Interviewer: The target is the biotin carboxyl carrier protein of acetyl-CoA carboxylase from Lachnospiraceae.

Target sequence: MELKDIKELLKAFDESESSYFSLKQDGVNIKLKKPSETVAVSVAPVAQADPVAMPQASAQAAQPVPAASTTEAEEPKEDTDGTKVLAPLVGVFYAAPTPEASAYVQVGDIVKEGQILCLIEAMKMMSEITAPKDGVIKKIYVKNQDVVGFEDPLFLIGD

Starting minibinder: SMNGRVPIVVRGRDYMALWRWRDGVLELWAMNYDTGELLMYIRMPVYRERDVRRIVRELIDEFIRMVRR

Here is the predicted structure of the unmutated complex.
């Protein structure tokens, strides 16, 4: 499936009455969703033409990104190599609080449960990612300013 | 590997596209900037580094067209 085919799918979805589309095939994964405000209005062209509808629909969407989705930040089960710290959301990884600052942690550092390891910037908010347990930073999977996806590994914490 | 973030404004509405290319695979997330609602996710093979930014631009153009309606 080439870019040309993907663009035709995007156009077909845009012109359709469907509000969601998903395709996973041959190394291609596509997920499309029309804006919740558009779905609430039931007329996509009007919603796309009216820029102010989004603020009113945020309460109706009932799915604003909570500033603290920490309840989903449960660590996966440990394996023999330690505990992976996973990205709880899509965003930009920052190893330090400012460009001039030293990184929060480095490989070999001892960390305590609740210690800030990094920031992930998503939308209008910065999320602090903390250590789920005491341990030693065994590996850091990402670099400063990398884009990270949901559940991408960020850190490996071992004993 | 390469990545980027592209702020998008359409008719006063704010969106954000985040993308990365690594190991011959391009991923792009386009979302409402105010709510975080994911509106478009695309993962596709892109084998040449020189094609990455063009493909990202084309995908963003399609996203803009989709949200203008």
């Amino acid at each position: 499936m080439e870019l040309k085919d993907i663009k035709e799918l995007l156009k077909a979805f845009d012109e359709s009455e469907s509000s969601y589309f998903s395709l996973k095939q041959d190394g291609v994964n596509i997920k499309l969703k029309k804006p919740s405000e558009t779905v609430a209005v039931s007329v996509a062209p009007v919603a796309q033409a009216d820029p102010v509808a989004m603020p009113q629909a945020s309460a109706q969407a009932a799915q604003p990104v909570p500033a603290a989705s920490t309840t989903e930040a449960e660590e996966p089960k440990e394996d023999t190599d330690g505990t992976k710290v996973l990205a709880p959301l899509v965003g930009v990884f920052y190893a330090a609080p400012t460009p001039e600052a030293s990184a929060y942690v480095q490989v070999g550092d001892i960390v305590k449960e609740g210690q800030i390891l990094c920031l992930i910037e998503a939308m209008k908010m910065m999320s602090e990612i903390t250590a789920p347990k005491d341990g030693v930073i065994k590996k850091i999977y990402v670099k400063n300013q990398d884009v990270v996806g949901f559940e991408d590994p960020l850190f490996l914490i071992g004993d | 590997s390469m990545n980027g973030r592209v702020p998008i404004v359409v008719r006063g509405r704010d969106y954000m596209a985040l993308w990365r290319w690594r190991d011959g695979v391009l991923e792009l997330w386009a979302m409402n900037y105010d709510t975080g609602e994911l509106l478009m996710y695309i993962r596709m093979p892109v084998y040449r580094e020189r094609d990455v930014r063009r493909i990202v631009r084309e995908l963003i153009d399609e996203f803009i067209r989709m949200v203008r309606r």

Designer: All structures and binding effects here are computed, not measured.

Interviewer: What happens with R22M? The binder's R22, on strand 2, only grazes target D152.

Designer: Predicted binding is essentially unchanged, so the starting design remains the running best. Methionine finds no lasting partner, and the arginine's marginal contact apparently contributes little here.

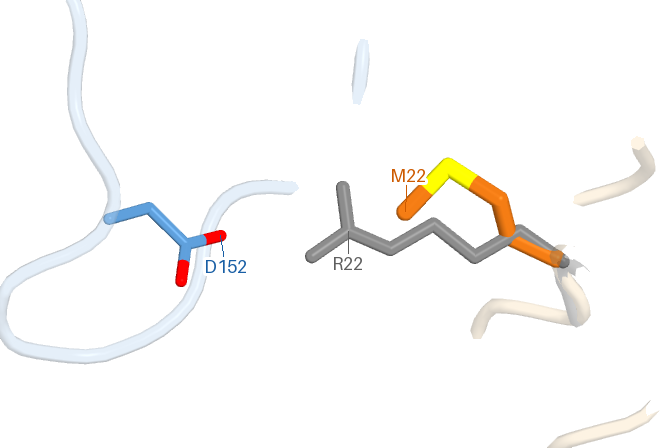
R22M near target D152, with the old side chain gray, the new one orange and target residues blue. Only one of the repeated predictions is pictured each time, with dashes for its possible hydrogen bonds; the text counts only contacts that most of the models share.

Interviewer: And N3Q, on strand 1, where asparagine rests against target V147?

Designer: Predicted binding is stronger, making this the running best. Glutamine hydrogen-bonds to the backbone of target Q145 and V147 and lies against D146 and V147. Its extra methylene probably brings the amide within reach of that backbone.

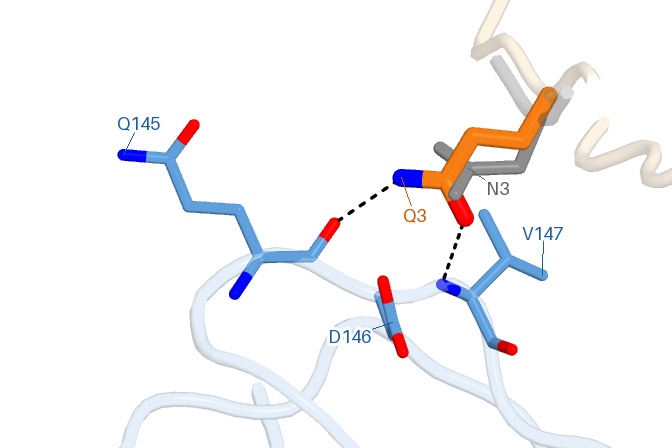
N3Q with target Q145, D146 and V147.

Interviewer: G36K adds a side chain on strand 4, where glycine just brushes target M123.

Designer: That weakens predicted binding and is set aside. Lysine lies along target M123 and M125, but the binder's D34 loses its salt bridge to target K124, which may outweigh the gain.

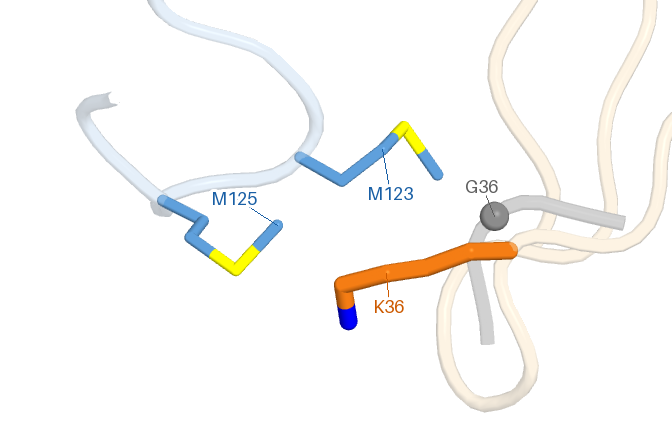
G36K with target M123 and M125.

Interviewer: What about Y33D+T35Y, in the loop before strand 4? Y33 contacts target M123 and K124, while T35 skims M123.

Designer: The pair gives stronger predicted binding and is carried forward. D33 keeps the K124 contact, and Y35 still only skims M123. A negative charge plausibly suits the neighboring lysine, though this mutant cannot separate the two mutations.

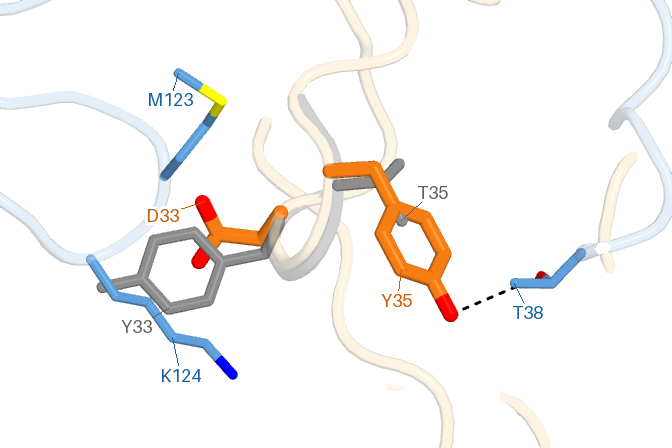
Y33D+T35Y with target T38, M123 and K124.

Interviewer: Next is M2P+G36K+M66I. M2 has no regular partner, G36 brushes target M123, and M66, on the helix, touches target F13.

Designer: Predicted binding is weaker than for the running best. P2 stays out of contact, while K36 hydrogen-bonds to target M123's backbone and lies against M123 and M125. I66 trades F13 for target L10 and D14. That trade may be costly, but the blame cannot be assigned.

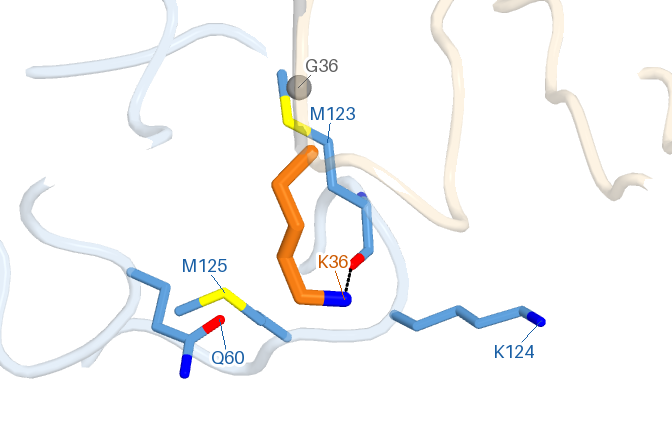
G36K with target Q60, M123, K124 and M125.

Interviewer: How does L18I+R20Y+L39Q fare? L18 sits against target V90 and G91, and R20 bonds to V147's backbone and pairs with D152. L39 touches target P35 and shares a backbone bond with K33.

Designer: Far weaker binding is predicted. Q39 preserves its contacts, but I18 and Y20 both settle against target V147 and give up their earlier interactions. Tyrosine cannot replace arginine's salt bridge, one likely part of the cost.

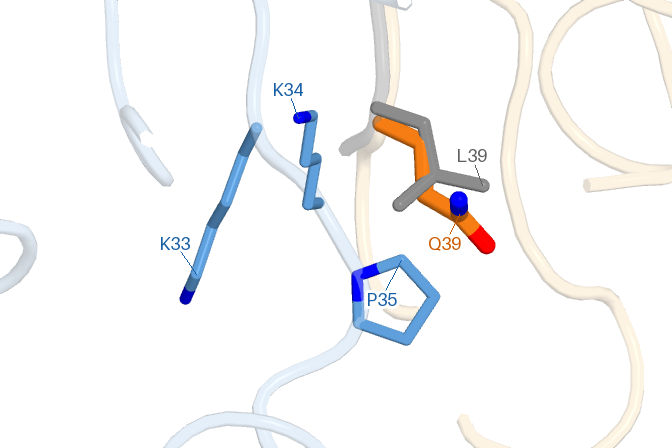
L39Q with target K33, K34 and P35.

Interviewer: Take E27N+M66I. E27, on strand 3, has no steady partner, and M66 touches target F13.

Designer: It comes out weaker in the prediction. N27 also stays clear of the target, while I66 leaves F13 for D14. Both mutants with I66 lose F13, suggesting that long, flexible methionine reaches the ring better, although neither isolates the mutation.

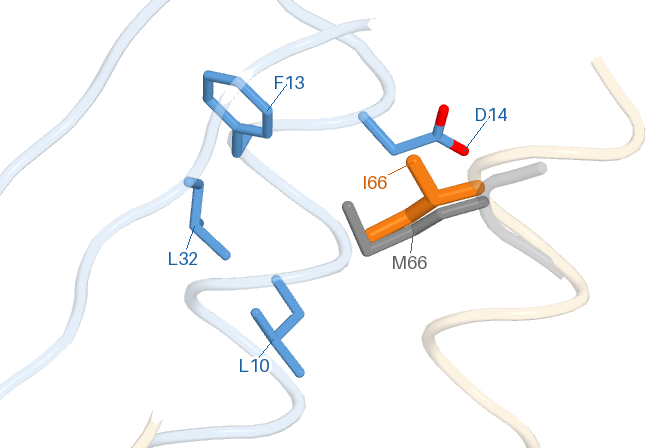
M66I with target L10, F13, D14 and L32.

Interviewer: E37I+M44K changes strand 4. The binder's E37 forms a salt bridge with target K33 and hydrogen bonds with S36, and M44 nestles against target L3 and I6.

Designer: Predicted binding becomes much weaker, and the model cannot place the binder reliably. New contacts are therefore unknown. Removing a polar anchor and putting a charge against a hydrophobic patch could each hurt.

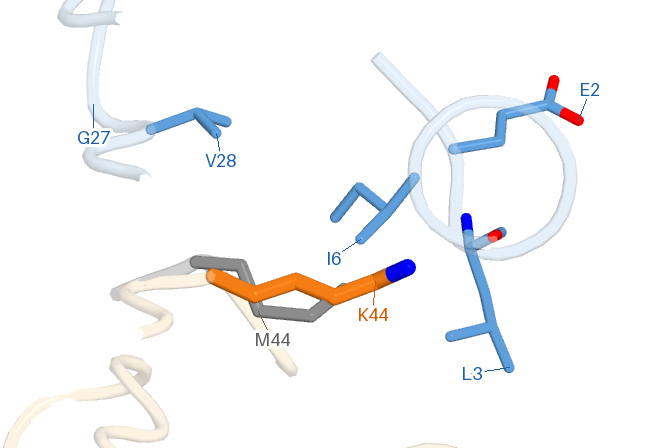
M44K laid onto the earlier design's pose, with target E2, L3, I6, G27 and V28.

Interviewer: And M31F+N32D+G36K? On strand 3, M31 touches target V90 and N32 has no lasting contact. G36 brushes target M123.

Designer: This mutant has stronger predicted binding and becomes the running best. F31 spans target V90 and M123, and D32 lightly meets M123. K36 bonds to M123's backbone and lies along M123 and M125, while the binder's R5 gains a hydrogen bond to target Y94. Since G36K alone was unfavorable earlier, its value may depend on neighbors that help enclose M123 or balance its charge.

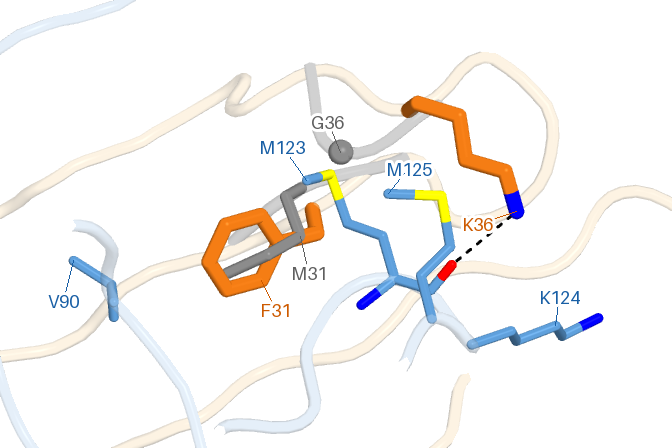
G36K and M31F with target V90, M123, K124 and M125.

Interviewer: Now D32N+R43Y+E62G. D32 grazes target M123, R43 pairs backbones with target N29, and the helix's E62 leans on target K7 and L10.

Designer: Binding is predicted to be far weaker. Y43 keeps the pairing and adds target G27, but N32 loses contact and G62 scarcely reaches L10. The binder's I42 also leaves L10. Glycine removes a side chain and tends to destabilize helices, making it a reasonable but unproven suspect.

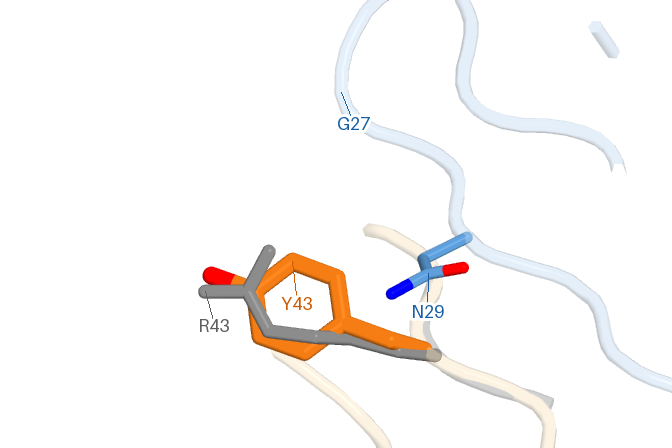
R43Y with target G27 and N29.

Interviewer: What of R20S+Y41W+E62K? R20 holds target V147 and D152, and E62 meets K7 and L10. Y41, on strand 4, covers target N29 and K31 and pairs with K31's backbone.

Designer: The result is weaker predicted binding. W41 and K62 retain their contacts, but S20 loses both the hydrogen bond and the salt bridge. That loss may matter, as may placing a positive charge beside target K7.

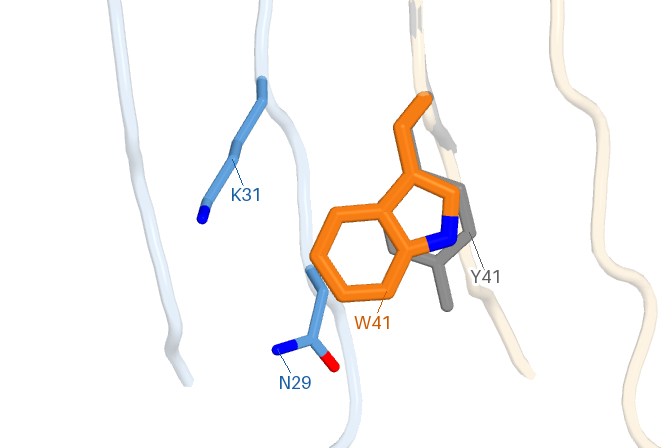
Y41W with target N29 and K31.

Interviewer: I42T changes a strand 4 residue that fits against target L10 and I30.

Designer: Predicted binding weakens. Threonine loses L10 and makes only faint contact with target N29 and I30. It is branched like isoleucine, but probably too small and polar to fill this hydrophobic site.

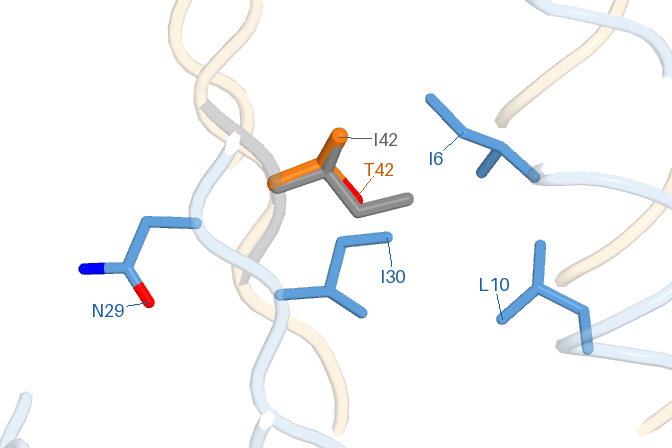
I42T with target I6, L10, N29 and I30.

Interviewer: And Y41E, replacing the ring that covers target N29 and K31?

Designer: There is little change in predicted binding, and the running best stays. Glutamate loses the side-chain contacts but keeps the backbone bond to K31, suggesting that strand pairing matters more than the ring.

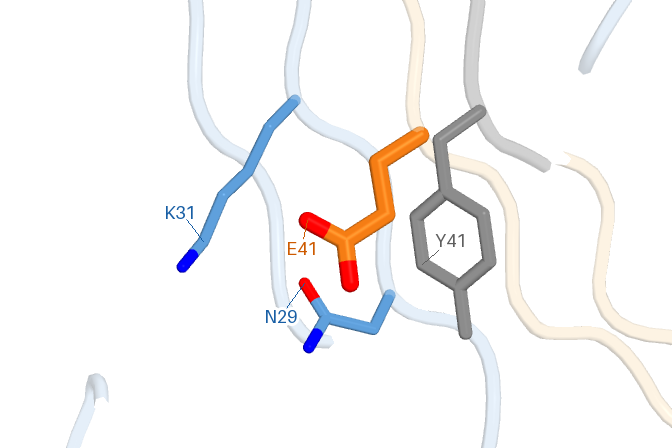
Y41E with target N29 and K31.

Interviewer: Y41F keeps that ring against target N29 and K31 but removes its hydroxyl.

Designer: Predicted binding is about level, so tyrosine is retained. Phenylalanine makes the same contacts, and the hydroxyl seems dispensable.

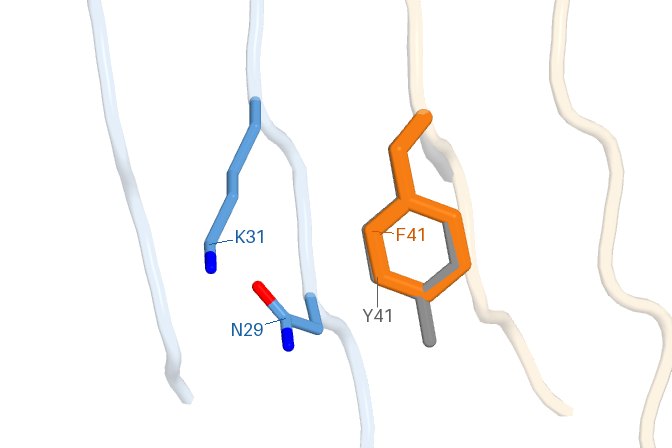
Y41F with target N29 and K31.

Interviewer: Consider R5H+D32M. On strand 1, R5 hydrogen-bonds to target Y94 and forms a salt bridge with E121. D32 grazes target M123.

Designer: This mutant is much weaker in predicted binding. H5 touches target V92 instead, M32 meets target P35, and the binder's D33 loses M123 and K124. Histidine is shorter and mostly neutral, so probably cannot do arginine's job, though the rearranged loop may also contribute.

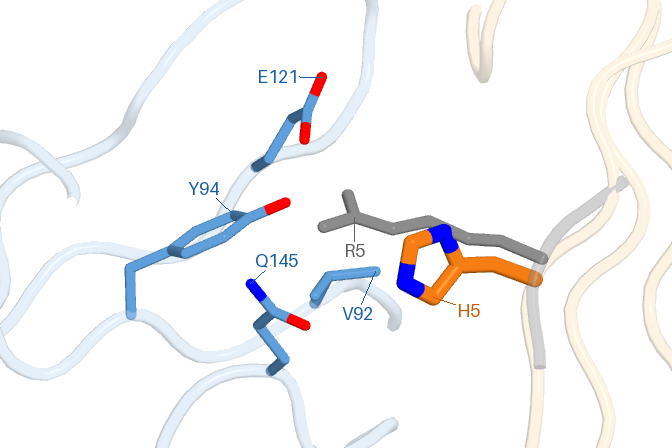
R5H with target V92, Y94, E121 and Q145.

Interviewer: How about Q3L+K36E+E37D? Q3 bonds to the backbone of target Q145 and V147, K36 to that of M123, and E37 holds target K33 and S36.

Designer: Predicted binding is far weaker, with no trustworthy model of the complex. Leucine's side chain cannot hydrogen-bond, glutamate reverses lysine's charge, and aspartate has less reach than glutamate. Any of these could be responsible.

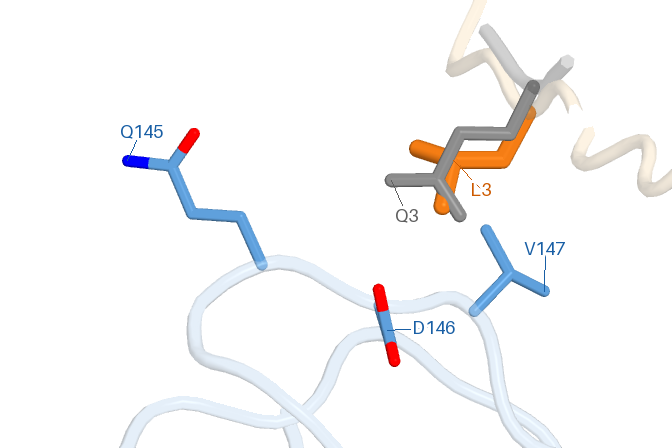
Q3L with target Q145, D146 and V147.

Interviewer: Then R22V+D33R. In the running best, R22 now forms a salt bridge with target D152, and D33 contacts target M123 and K124.

Designer: Much weaker binding is expected. V22 loses D152. R33 keeps its contacts and pairs with target E121, but the binder's R5 loses its own bridge to E121. The new salt bridge thus seems merely to replace an existing one, while bringing positive charge near K124.

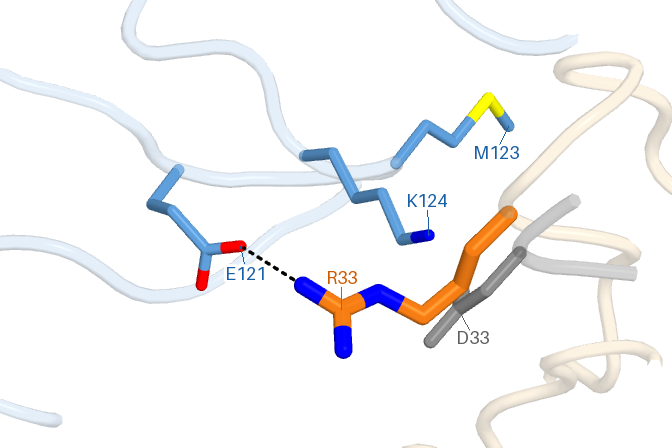
D33R with target E121, M123 and K124.

Interviewer: What does E37V+E62Y do? The binder's E37 holds target K33 and S36, and E62 leans on target K7 and L10.

Designer: It makes predicted binding weaker. V37 gives up those polar bonds and only brushes target M123. Y62 bonds to target L10's backbone and touches L10 and D14, but leaves K7, and the binder's M40 loses L10. The new contacts apparently fail to compensate.

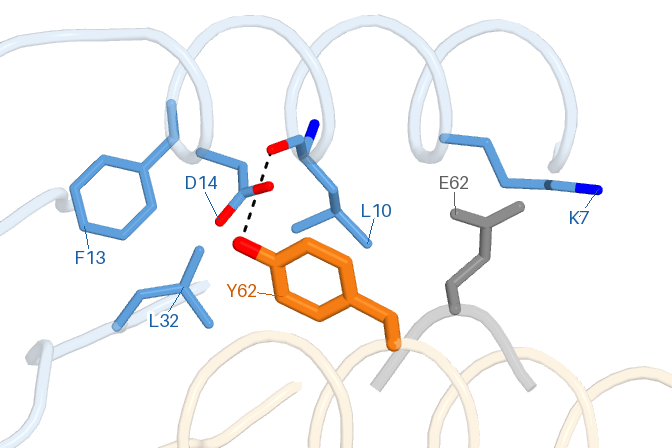
E62Y with target K7, L10, F13, D14 and L32.

Interviewer: D33Y restores the original tyrosine where aspartate contacts target M123 and K124.

Designer: Predicted binding is weaker, so aspartate stays. Tyrosine keeps both contacts and bonds to M123's backbone, but the binder's K36 loses its bond there. The two may compete for that backbone, and tyrosine also lacks a charge to complement K124.

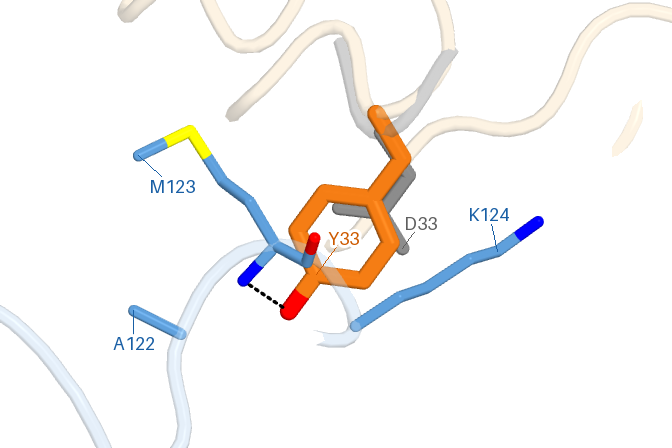
D33Y with target A122, M123 and K124.

Interviewer: Which design is best overall?

Designer: The one carrying N3Q+M31F+N32D+Y33D+T35Y+G36K. Its predicted binding is far stronger than the starting design's, and its interface is modelled with confidence.

Final sequence: SMQGRVPIVVRGRDYMALWRWRDGVLELWAFDDDYKELLMYIRMPVYRERDVRRIVRELIDEFIRMVRR

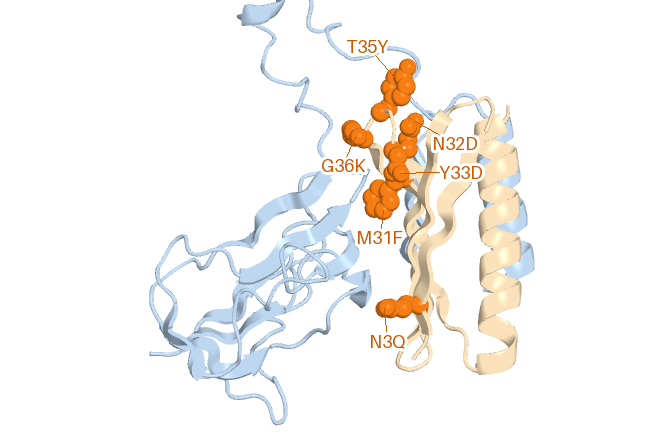
The final complex, with the target pale blue, the binder pale orange and side chains that differ from the start as orange spheres.

Interviewer: What does this target want from a binder?

Designer: The predictions favor a strand whose backbone, at binder positions 39, 41 and 43, pairs with target K33, K31 and N29. Position 41 tolerates either a ring or glutamate. Hydrophobic binder residues M40, I42, M44, I55, L59 and M66 cover the surface formed by target L3, I6, L10, F13, I30 and L32, with the clearest evidence for isoleucine at 42.

They also favor long polar side chains: binder Q3 for the backbone of target Q145 and V147, R5 for target Y94 and E121, R20 and R22 for target D152, and E37 for target K33 and S36. Around target V90 and M123 to M125, the preferred combination is aromatic W29 and F31, acidic residues at 32 to 34, Y35 and K36. Much of this evidence comes from combined mutations.

The predictions argue against polar or charged side chains in the hydrophobic patch, against shortening the polar anchors, and against adding a contact that displaces an existing one.